Antibody Fv variants against ornithine carbamoyltransferase

The starting design was an antibody Fv that sat on the loops and short helices of its target, ornithine carbamoyltransferase, using both its heavy chain (HC) and light chain (LC). All structures and binding effects described here were computed, and none was measured in an experiment. Residues are numbered sequentially along each chain.

Target: MDCVMCGLANGVEPDAVYFADDDIVAVTPLRKMSRVHYVLLPREHIDDLPTLLRDHPKLAAKIMQRAAEIATERKIDATGYRLVWNFGPDTKQRIPHPHLHLLGGQRMTDTLA

Starting design: VH: QVQLVQSGAEVKKPGASVKVSCKASGYTFTEKNIHWVRQAPGQGLEWMGYINPYNGNTKYNEKFKGKATMTSDTSASTAYMELSSLRSDDTAVYYCARKGDNVGYLAYWGQGTTVTVSS VL: DIVMTQSPSTLSASVGDRVTITCKASQSINYNLAWYQQKPGKAPKLLISDVSELLSGVPSRFSGSGSGTEFTLTISSLQPDDFATYFCQQNYVVPFTFGQGTKLEIK

Modelled complex:
Amino acid sequence: MDCVMCGLANGVEPDAVYFADDDIVAVTPLRKMSRVHYVLLPREHIDDLPTLLRDHPKLAAKIMQRAAEIATERKIDATGYRLVWNFGPDTKQRIPHPHLHLLGGQRMTDTLA
Amino acid sequence: QVQLVQSGAEVKKPGASVKVSCKASGYTFTEKNIHWVRQAPGQGLEWMGYINPYNGNTKYNEKFKGKATMTSDTSASTAYMELSSLRSDDTAVYYCARKGDNVGYLAYWGQGTTVTVSS
Amino acid sequence: DIVMTQSPSTLSASVGDRVTITCKASQSINYNLAWYQQKPGKAPKLLISDVSELLSGVPSRFSGSGSGTEFTLTISSLQPDDFATYFCQQNYVVPFTFGQGTKLEIK
């Protein structure tokens, strides 16, 4: 119960859930950064992004594949989208449980940082 | 095939209480909040609040705190809303509703329950 | 609370007309707006989510636009089935307030 993302993955905010299966949850954030904005995360608690990538590489790939599928469902596959993982304080990450942003549905700047 | 079926119309006297039920089917009941929306005769829609059937947590529109109490029974896939200390201005149609699966708005609605409060 | 104000309150129009209903929010709600249709004696029906995304089965003559504080619902060629009351709703912050409604009457 100490992890906000584990709470989201396990029904604390059910109305935010766009998609869930045994491995992955996709949620709509309260404050969207783009017209289409989802946050995808593993249902299992994983300490941080380096741990996900090192110890769960197939799950990391599945999360990104699911994001691309959601992009097709939301009809932003032809117009384009960004997938963003944040790790560490320079990214202003506040929650270490790894989560992937899917952003699209509008023109975006080419400023990555 | 998501369905929300509400209990029947109620006629009550001022000061009484009423409990409206909303039975859900066609999905896993604990996976979505049940919202309650009121519509007074000839008037618009007012969002009253929701209950999370997974953990029992509620969020109320402040206007209805103390008037409405939302509960659920997961074994019966049923949400309830109780209105206490009824007054004539509580006369309205009360709807239960659920957000869509991949839509952040109320896509599934019960048929409505008319509550009439008269002496 | 975010106040949602619709205009006009009542609109009379003929079959085939283009009609526009406006919804104004008392503060920015970004894209967090939906439109519902309600016929007498029936529950509301969700038509449009997130300003402009038509729900499955909603005729293409319906469209939505806007952002921030001002939004429109447009019916490009009014049909008899479109006679109803229309509501906007924001889902940006609790309480999730509705507009007061626009009753669309056939002239």
């Amino acid at each position: 119960m100490d992890c906000v993302m584990c709470g989201l993955a396990n029904g604390v905010e059910p109305d935010a859930v766009y998609f869930a299966d045994d491995d992955i949850v996709a949620v709509t954030p309260l404050r969207k950064m783009s017209r289409v904005h989802y946050v995808l995360l593993p249902r299992e608690h994983i300490d941080d992004l380096p741990t996900l990538l090192r110890d769960h590489p197939k799950l990391a790939a599945k999360i990104m594949q699911r994001a691309a599928e959601i992009a097709t469902e939301r009809k932003i596959d032809a117009t384009g989208y960004r997938l963003v993982w944040n790790f560490g304080p320079d990214t202003k990450q506040r929650i270490p449980h790894p989560h992937l942003h899917l952003l699209g549905g509008q023109r975006m700047t080419d400023t990555l940082a | 095939q998501v369905q929300l079926v509400q209990s029947g119309a109620e006629v009550k006297k001022p000061g009484a209480s009423v409990k409206v039920s909303c039975k859900a089917s066609g999905y896993t009941f604990t996976e979505k909040n049940i919202h309650w929306v009121r519509q007074a005769p000839g008037q618009g829609l007012e969002w009253m609040g929701y209950i999370n059937p997974y953990n029992g947590n509620t969020k109320y529109n402040e206007k209805f705190k103390g008037k409405a109490t939302m509960t659920s029974d997961t074994s019966a896939s049923t949400a309830y809303m109780e209105l206490s200390s009824l007054r004539s201005d509580d006369t309205a149609v009360y709807y239960c509703a659920r957000k869509g699966d991949n839509v952040g708005y109320l896509a599934y609605w019960g048929q409505g329950t008319t509550v009439t409060v008269s002496s | 609370d975010i106040v949602m104000t619709q205009s006009p309150s009542t609109l009379s129009a003929s079959v085939g007309d283009r009609v526009t209903i406006t919804c104004k929010a008392s503060q920015s709600i970004n894209y967090n707006l939906a439109w519902y249709q309600q016929k007498p004696g029936k529950a509301p029906k969700l038509l449009i989510s997130d300003v402009s995304e038509l729900l499955s089965g909603v005729p293409s003559r319906f469209s939505g636009s806007g952002s921030g504080t001002e939004f429109t619902l447009t019916i490009s060629s009014l049909q008899p089935d479109d006679f109803a009351t229309y509501f906007c709703q924001q889902n940006y912050v609790v309480p999730f307030t509705f507009g007061q409604g626009t009753k669309l009457e056939i002239k």

HC Asn33 and His35 in CDR-H1 hydrogen-bonded to target Asp15, which HC Lys99 also touched, and HC Lys32 bonded to the backbone of target Val17. CDR-H2 lay along target Gly11 to Pro14, while HC Asn102 in CDR-H3 rested against target Tyr18. The light chain faced a basic patch made of target Arg31, Lys32, Arg35 and Arg74. Each design was compared with the best one up to that point, called the parent sequence.

HC N33E/N55V came out far behind in the prediction. HC Asn33 had nestled against target Pro14 and bonded to Asp15, whereas HC Asn55 only grazed target Val12. The variant could not be placed reliably. A glutamate beside target Asp15 would plausibly be repelled, although the two substitutions were not separated.

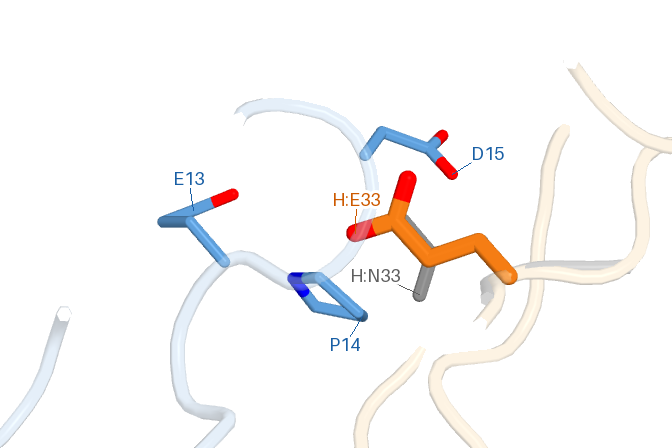
HC N33E laid onto the parent pose, with the old side chain in gray, the new one in orange and target Glu13, Pro14 and Asp15 in blue. Each close-up shows one of several predicted models, with close polar atoms joined by dashes; the discussion ignores those that don't recur across predictions.

HC N52M was strongly disfavored by the calculation. The asparagine had hydrogen-bonded to the backbone of target Gly11 and Val12 while touching Pro14, and methionine gave no dependable pose. A short amide probably suits this exposed backbone better than a longer, nonpolar side chain.

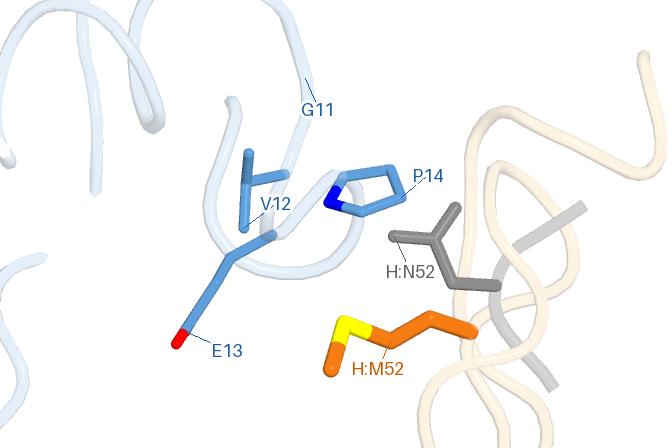
HC N52M beside target Gly11, Val12, Glu13 and Pro14.

LC E53D left predicted affinity about level and was not kept. In CDR-L2, glutamate had formed salt bridges with target Arg35 and Arg74, while the shorter aspartate reached only Arg74. The bridge to Arg35 therefore appeared dispensable.

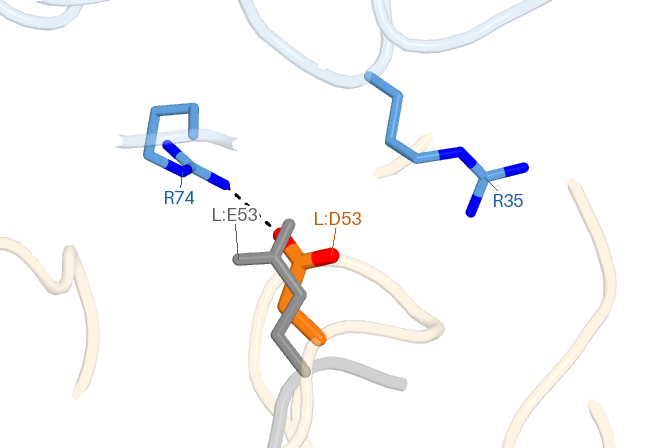
LC E53D with target Arg35 and Arg74.

HC Y54H performed much like the parent sequence in silico and was set aside. Histidine preserved the tyrosine's contact with target Gly11 and added a hydrogen bond to the backbone of Asn10. Such a bond may earn little when it merely replaces one to water.

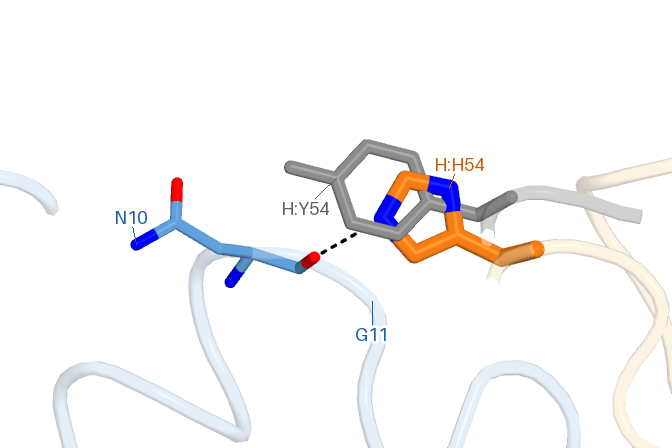
HC Y54H next to target Asn10 and Gly11.

With HC N52Y, predicted affinity fell sharply. No trustworthy pose emerged once tyrosine replaced the amide that had bonded to target Gly11 and Val12. Together with the methionine result, this suggested a site with little room for bulk.

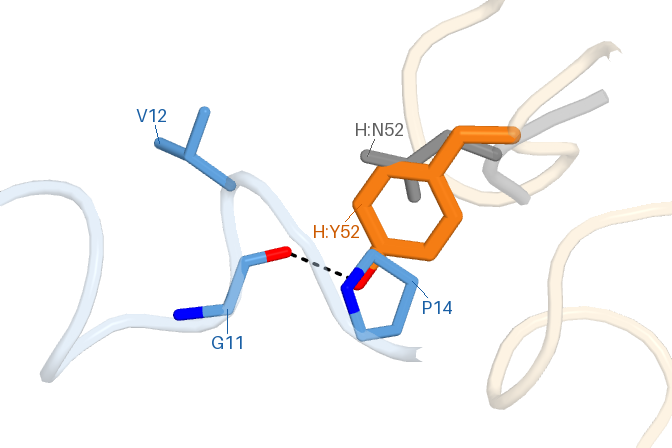
HC N52Y near target Gly11, Val12 and Pro14.

HC N33I/H35K was predicted to weaken binding greatly. Both original residues had hydrogen-bonded to target Asp15, and the variant's placement was uncertain. An isoleucine side chain cannot donate such a bond, and lysine, despite its complementary charge, may not reproduce histidine's geometry. Either substitution could have been responsible.

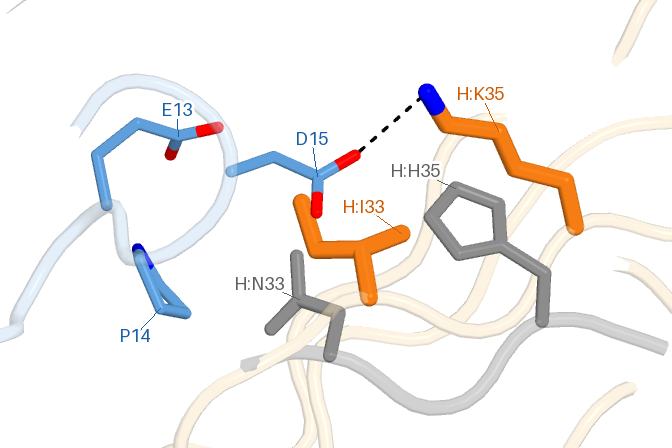
HC N33I/H35K with target Glu13, Pro14 and Asp15.

HC E31R/K99L came out even in the prediction, so the parent sequence stood. HC position 31 only brushed target Pro14 with either charge, and leucine lay against target Asp15 as lysine had. The lysine thus seemed to offer mainly its hydrocarbon stem.

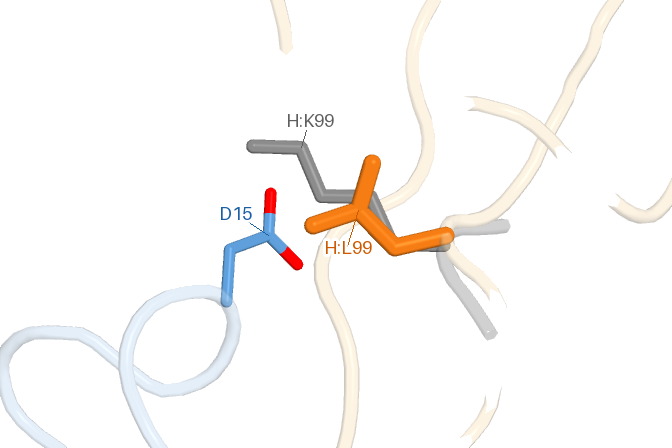
HC K99L beside target Asp15.

HC K32I underperformed by a wide margin in silico. Lysine had bonded to the backbone of target Val17, and the isoleucine variant could not be positioned with confidence. Losing a long, flexible donor may have mattered, or the branched replacement may have disturbed CDR-H1.

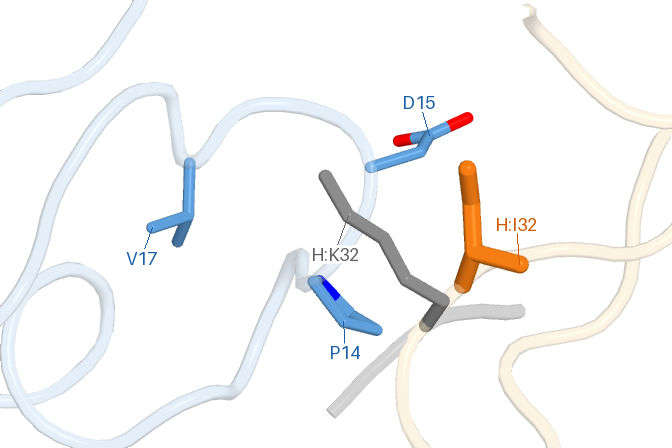
HC K32I near target Pro14, Asp15 and Val17.

HC N102K was predicted to strengthen binding and entered the parent sequence. Lysine kept the asparagine's contact with target Tyr18 and added a salt bridge to Glu73, on a target helix. Its length and positive charge probably let it serve both partners. Elsewhere, LC Asp50 gained a salt bridge to target Arg74.

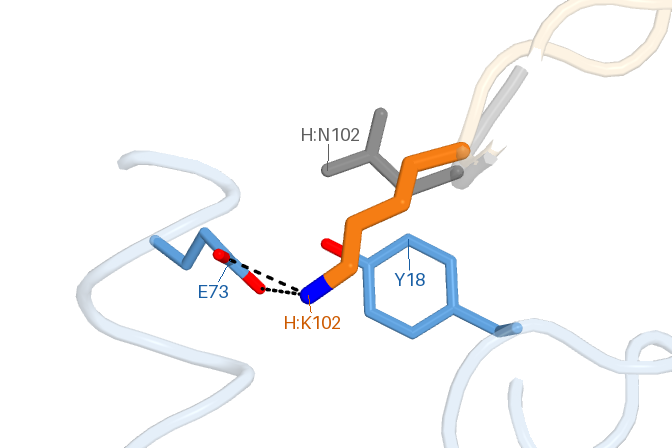
HC N102K with target Tyr18 and Glu73.

HC K99L, now alone on the updated parent sequence, was neither favored nor disfavored by the calculation. Leucine again took over the contact with target Asp15, supporting the view that charge mattered little at this position. Lysine was retained.

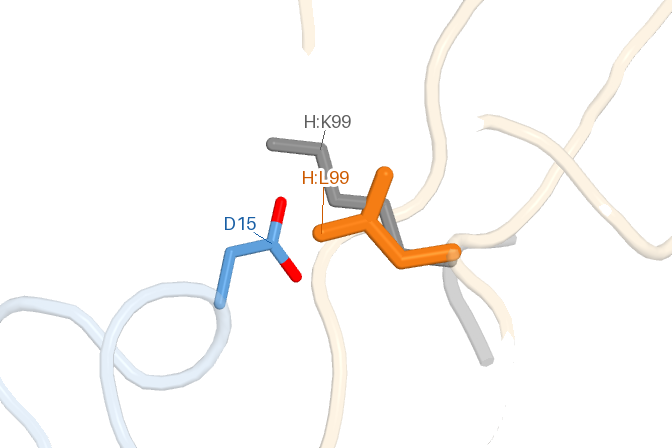
HC K99L next to target Asp15.

HC Y54Q/G104P came out ahead in the prediction, and both substitutions were carried forward. In the parent, HC Tyr54 by now bonded to the backbone of target Asn10 and lay against Asn10 and Gly11. Glutamine kept just the bond, and HC position 104 had no lasting target contact before or after. HC Lys32 regained its bond to target Val17, which had lapsed in the parent, while LC Tyr31 lost a contact with target Gln106 and LC Asp50 its bridge to target Arg74. Proline may have stiffened CDR-H3, but the contacts gave no clear explanation, and neither substitution could be credited alone.

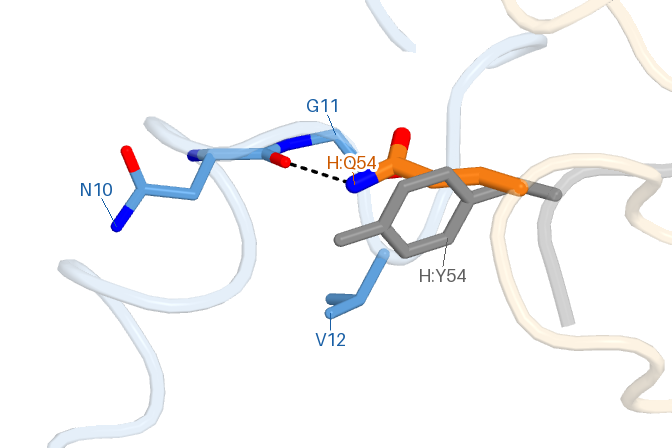
HC Y54Q beside target Asn10, Gly11 and Val12.

LC V94Y made no appreciable difference to predicted affinity and was not adopted. Unlike valine, this CDR-L3 tyrosine reached target Leu30. LC Phe96 also came against Leu30 and LC Val93 against target Arg31, but the bond from HC Lys32 to target Val17 disappeared. The gains and the loss may have offset each other.

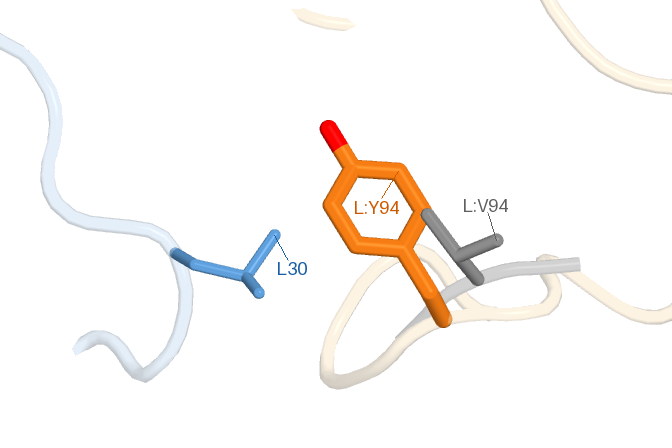
LC V94Y with target Leu30.

With LC Y92N, predicted affinity rose, and the design became the parent sequence. The CDR-L3 tyrosine had leaned on target Arg31, whereas asparagine made no persistent contact. However, LC Asn32 gained a hydrogen bond to target Lys32, LC Asp50 recovered its bridge to target Arg74, and HC Lys102 settled against target Glu73. Removing the ring may have let the surrounding polar groups fit more closely.

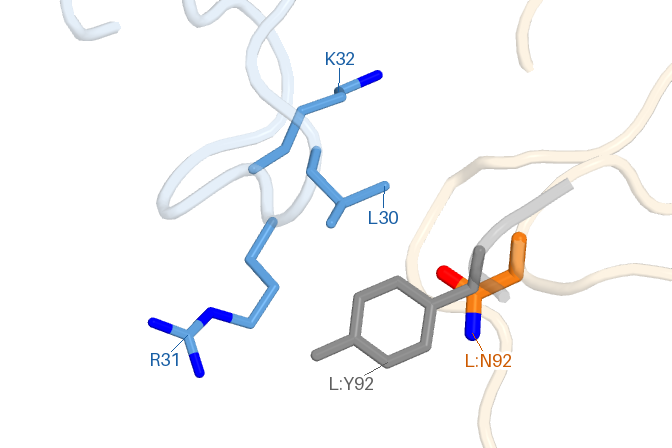
LC Y92N near target Leu30, Arg31 and Lys32.

HC E31W/LC Y31W roughly matched the parent sequence in silico and was not kept. The HC tryptophan skimmed target Pro14 as glutamate had. In CDR-L1, where tyrosine had touched target Arg35, tryptophan also covered Ser34 and Gln106, but the wider contact brought the pair no evident benefit.

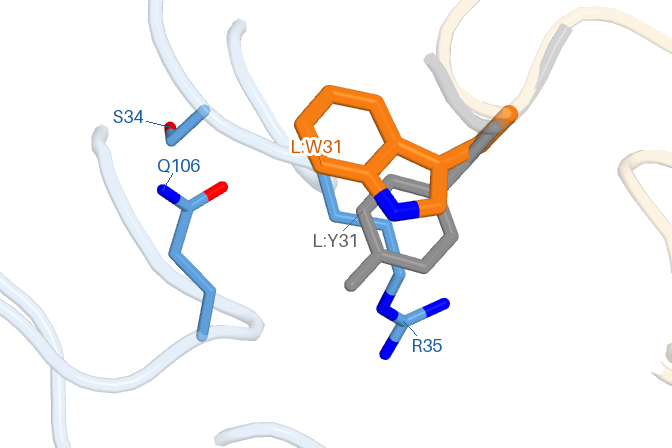
LC Y31W with target Ser34, Arg35 and Gln106.

HC N52R/D101W was disfavored by the calculation. Arginine still touched target Pro14 but traded the asparagine's bond to the Val12 backbone for a salt bridge with Glu13. HC Lys32 gained a bond to the backbone of target Pro14, HC Asn33 left Pro14 and bonded to target Glu13, and HC Gln54 lost its bond to target Asn10. HC position 101 stayed at the fringe of target Val17 and Tyr18. A larger residue at HC position 52 may again have upset the fit, though the tryptophan could also have contributed.

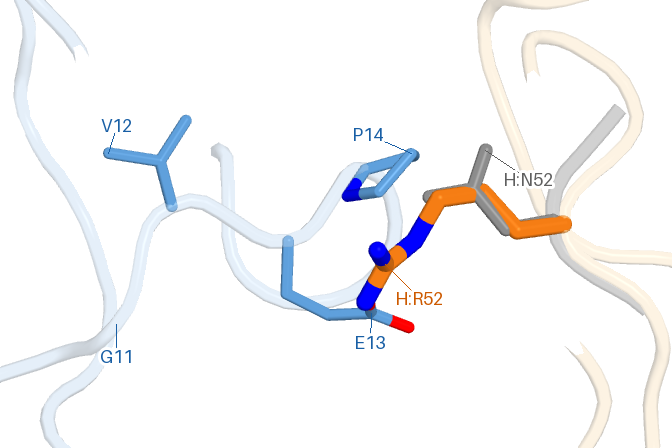
HC N52R beside target Gly11, Val12, Glu13 and Pro14.

The best design overall carried HC Y54Q/N102K/G104P and LC Y92N. It came out far ahead of the starting design in the prediction, and its interface was modelled with moderate confidence.

Final design: VH: QVQLVQSGAEVKKPGASVKVSCKASGYTFTEKNIHWVRQAPGQGLEWMGYINPQNGNTKYNEKFKGKATMTSDTSASTAYMELSSLRSDDTAVYYCARKGDKVPYLAYWGQGTTVTVSS VL: DIVMTQSPSTLSASVGDRVTITCKASQSINYNLAWYQQKPGKAPKLLISDVSELLSGVPSRFSGSGSGTEFTLTISSLQPDDFATYFCQQNNVVPFTFGQGTKLEIK

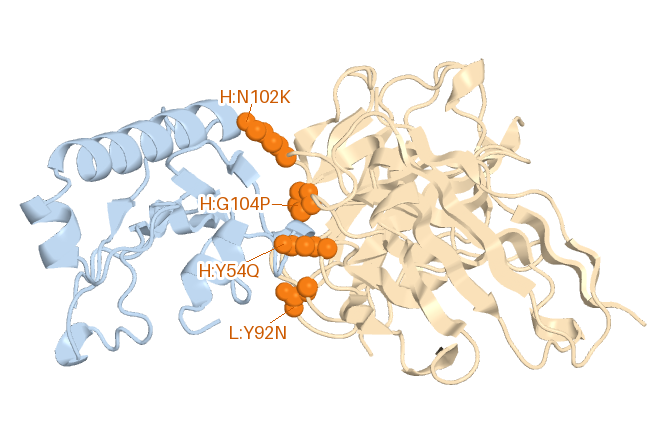
The whole final complex, with the target in pale blue, the binder in pale orange and side chains that differ from the start as orange spheres.

For this target, the predictions favored a polar grip on the stretch from Asn10 to Val17. HC Asn33 and His35 supplied hydrogen bonds to target Asp15, while the compact HC Asn52 and the long HC Lys32 met exposed backbone. They also favored a long, positive side chain at HC position 102, spanning target Tyr18 and Glu73, and asparagine over tyrosine at LC position 92. Acidic residues at LC positions 50 and 53 complemented the target's basic patch, and HC Gln54 and Pro104 were supported only as a pair.

The calculations argued against bulk at HC position 52 and against replacing the hydrogen-bonding residues of CDR-H1. HC positions 31 and 99 tolerated the substitutions tried, and designs with larger aromatics at LC position 31 or 94 touched more of the target without raising predicted affinity.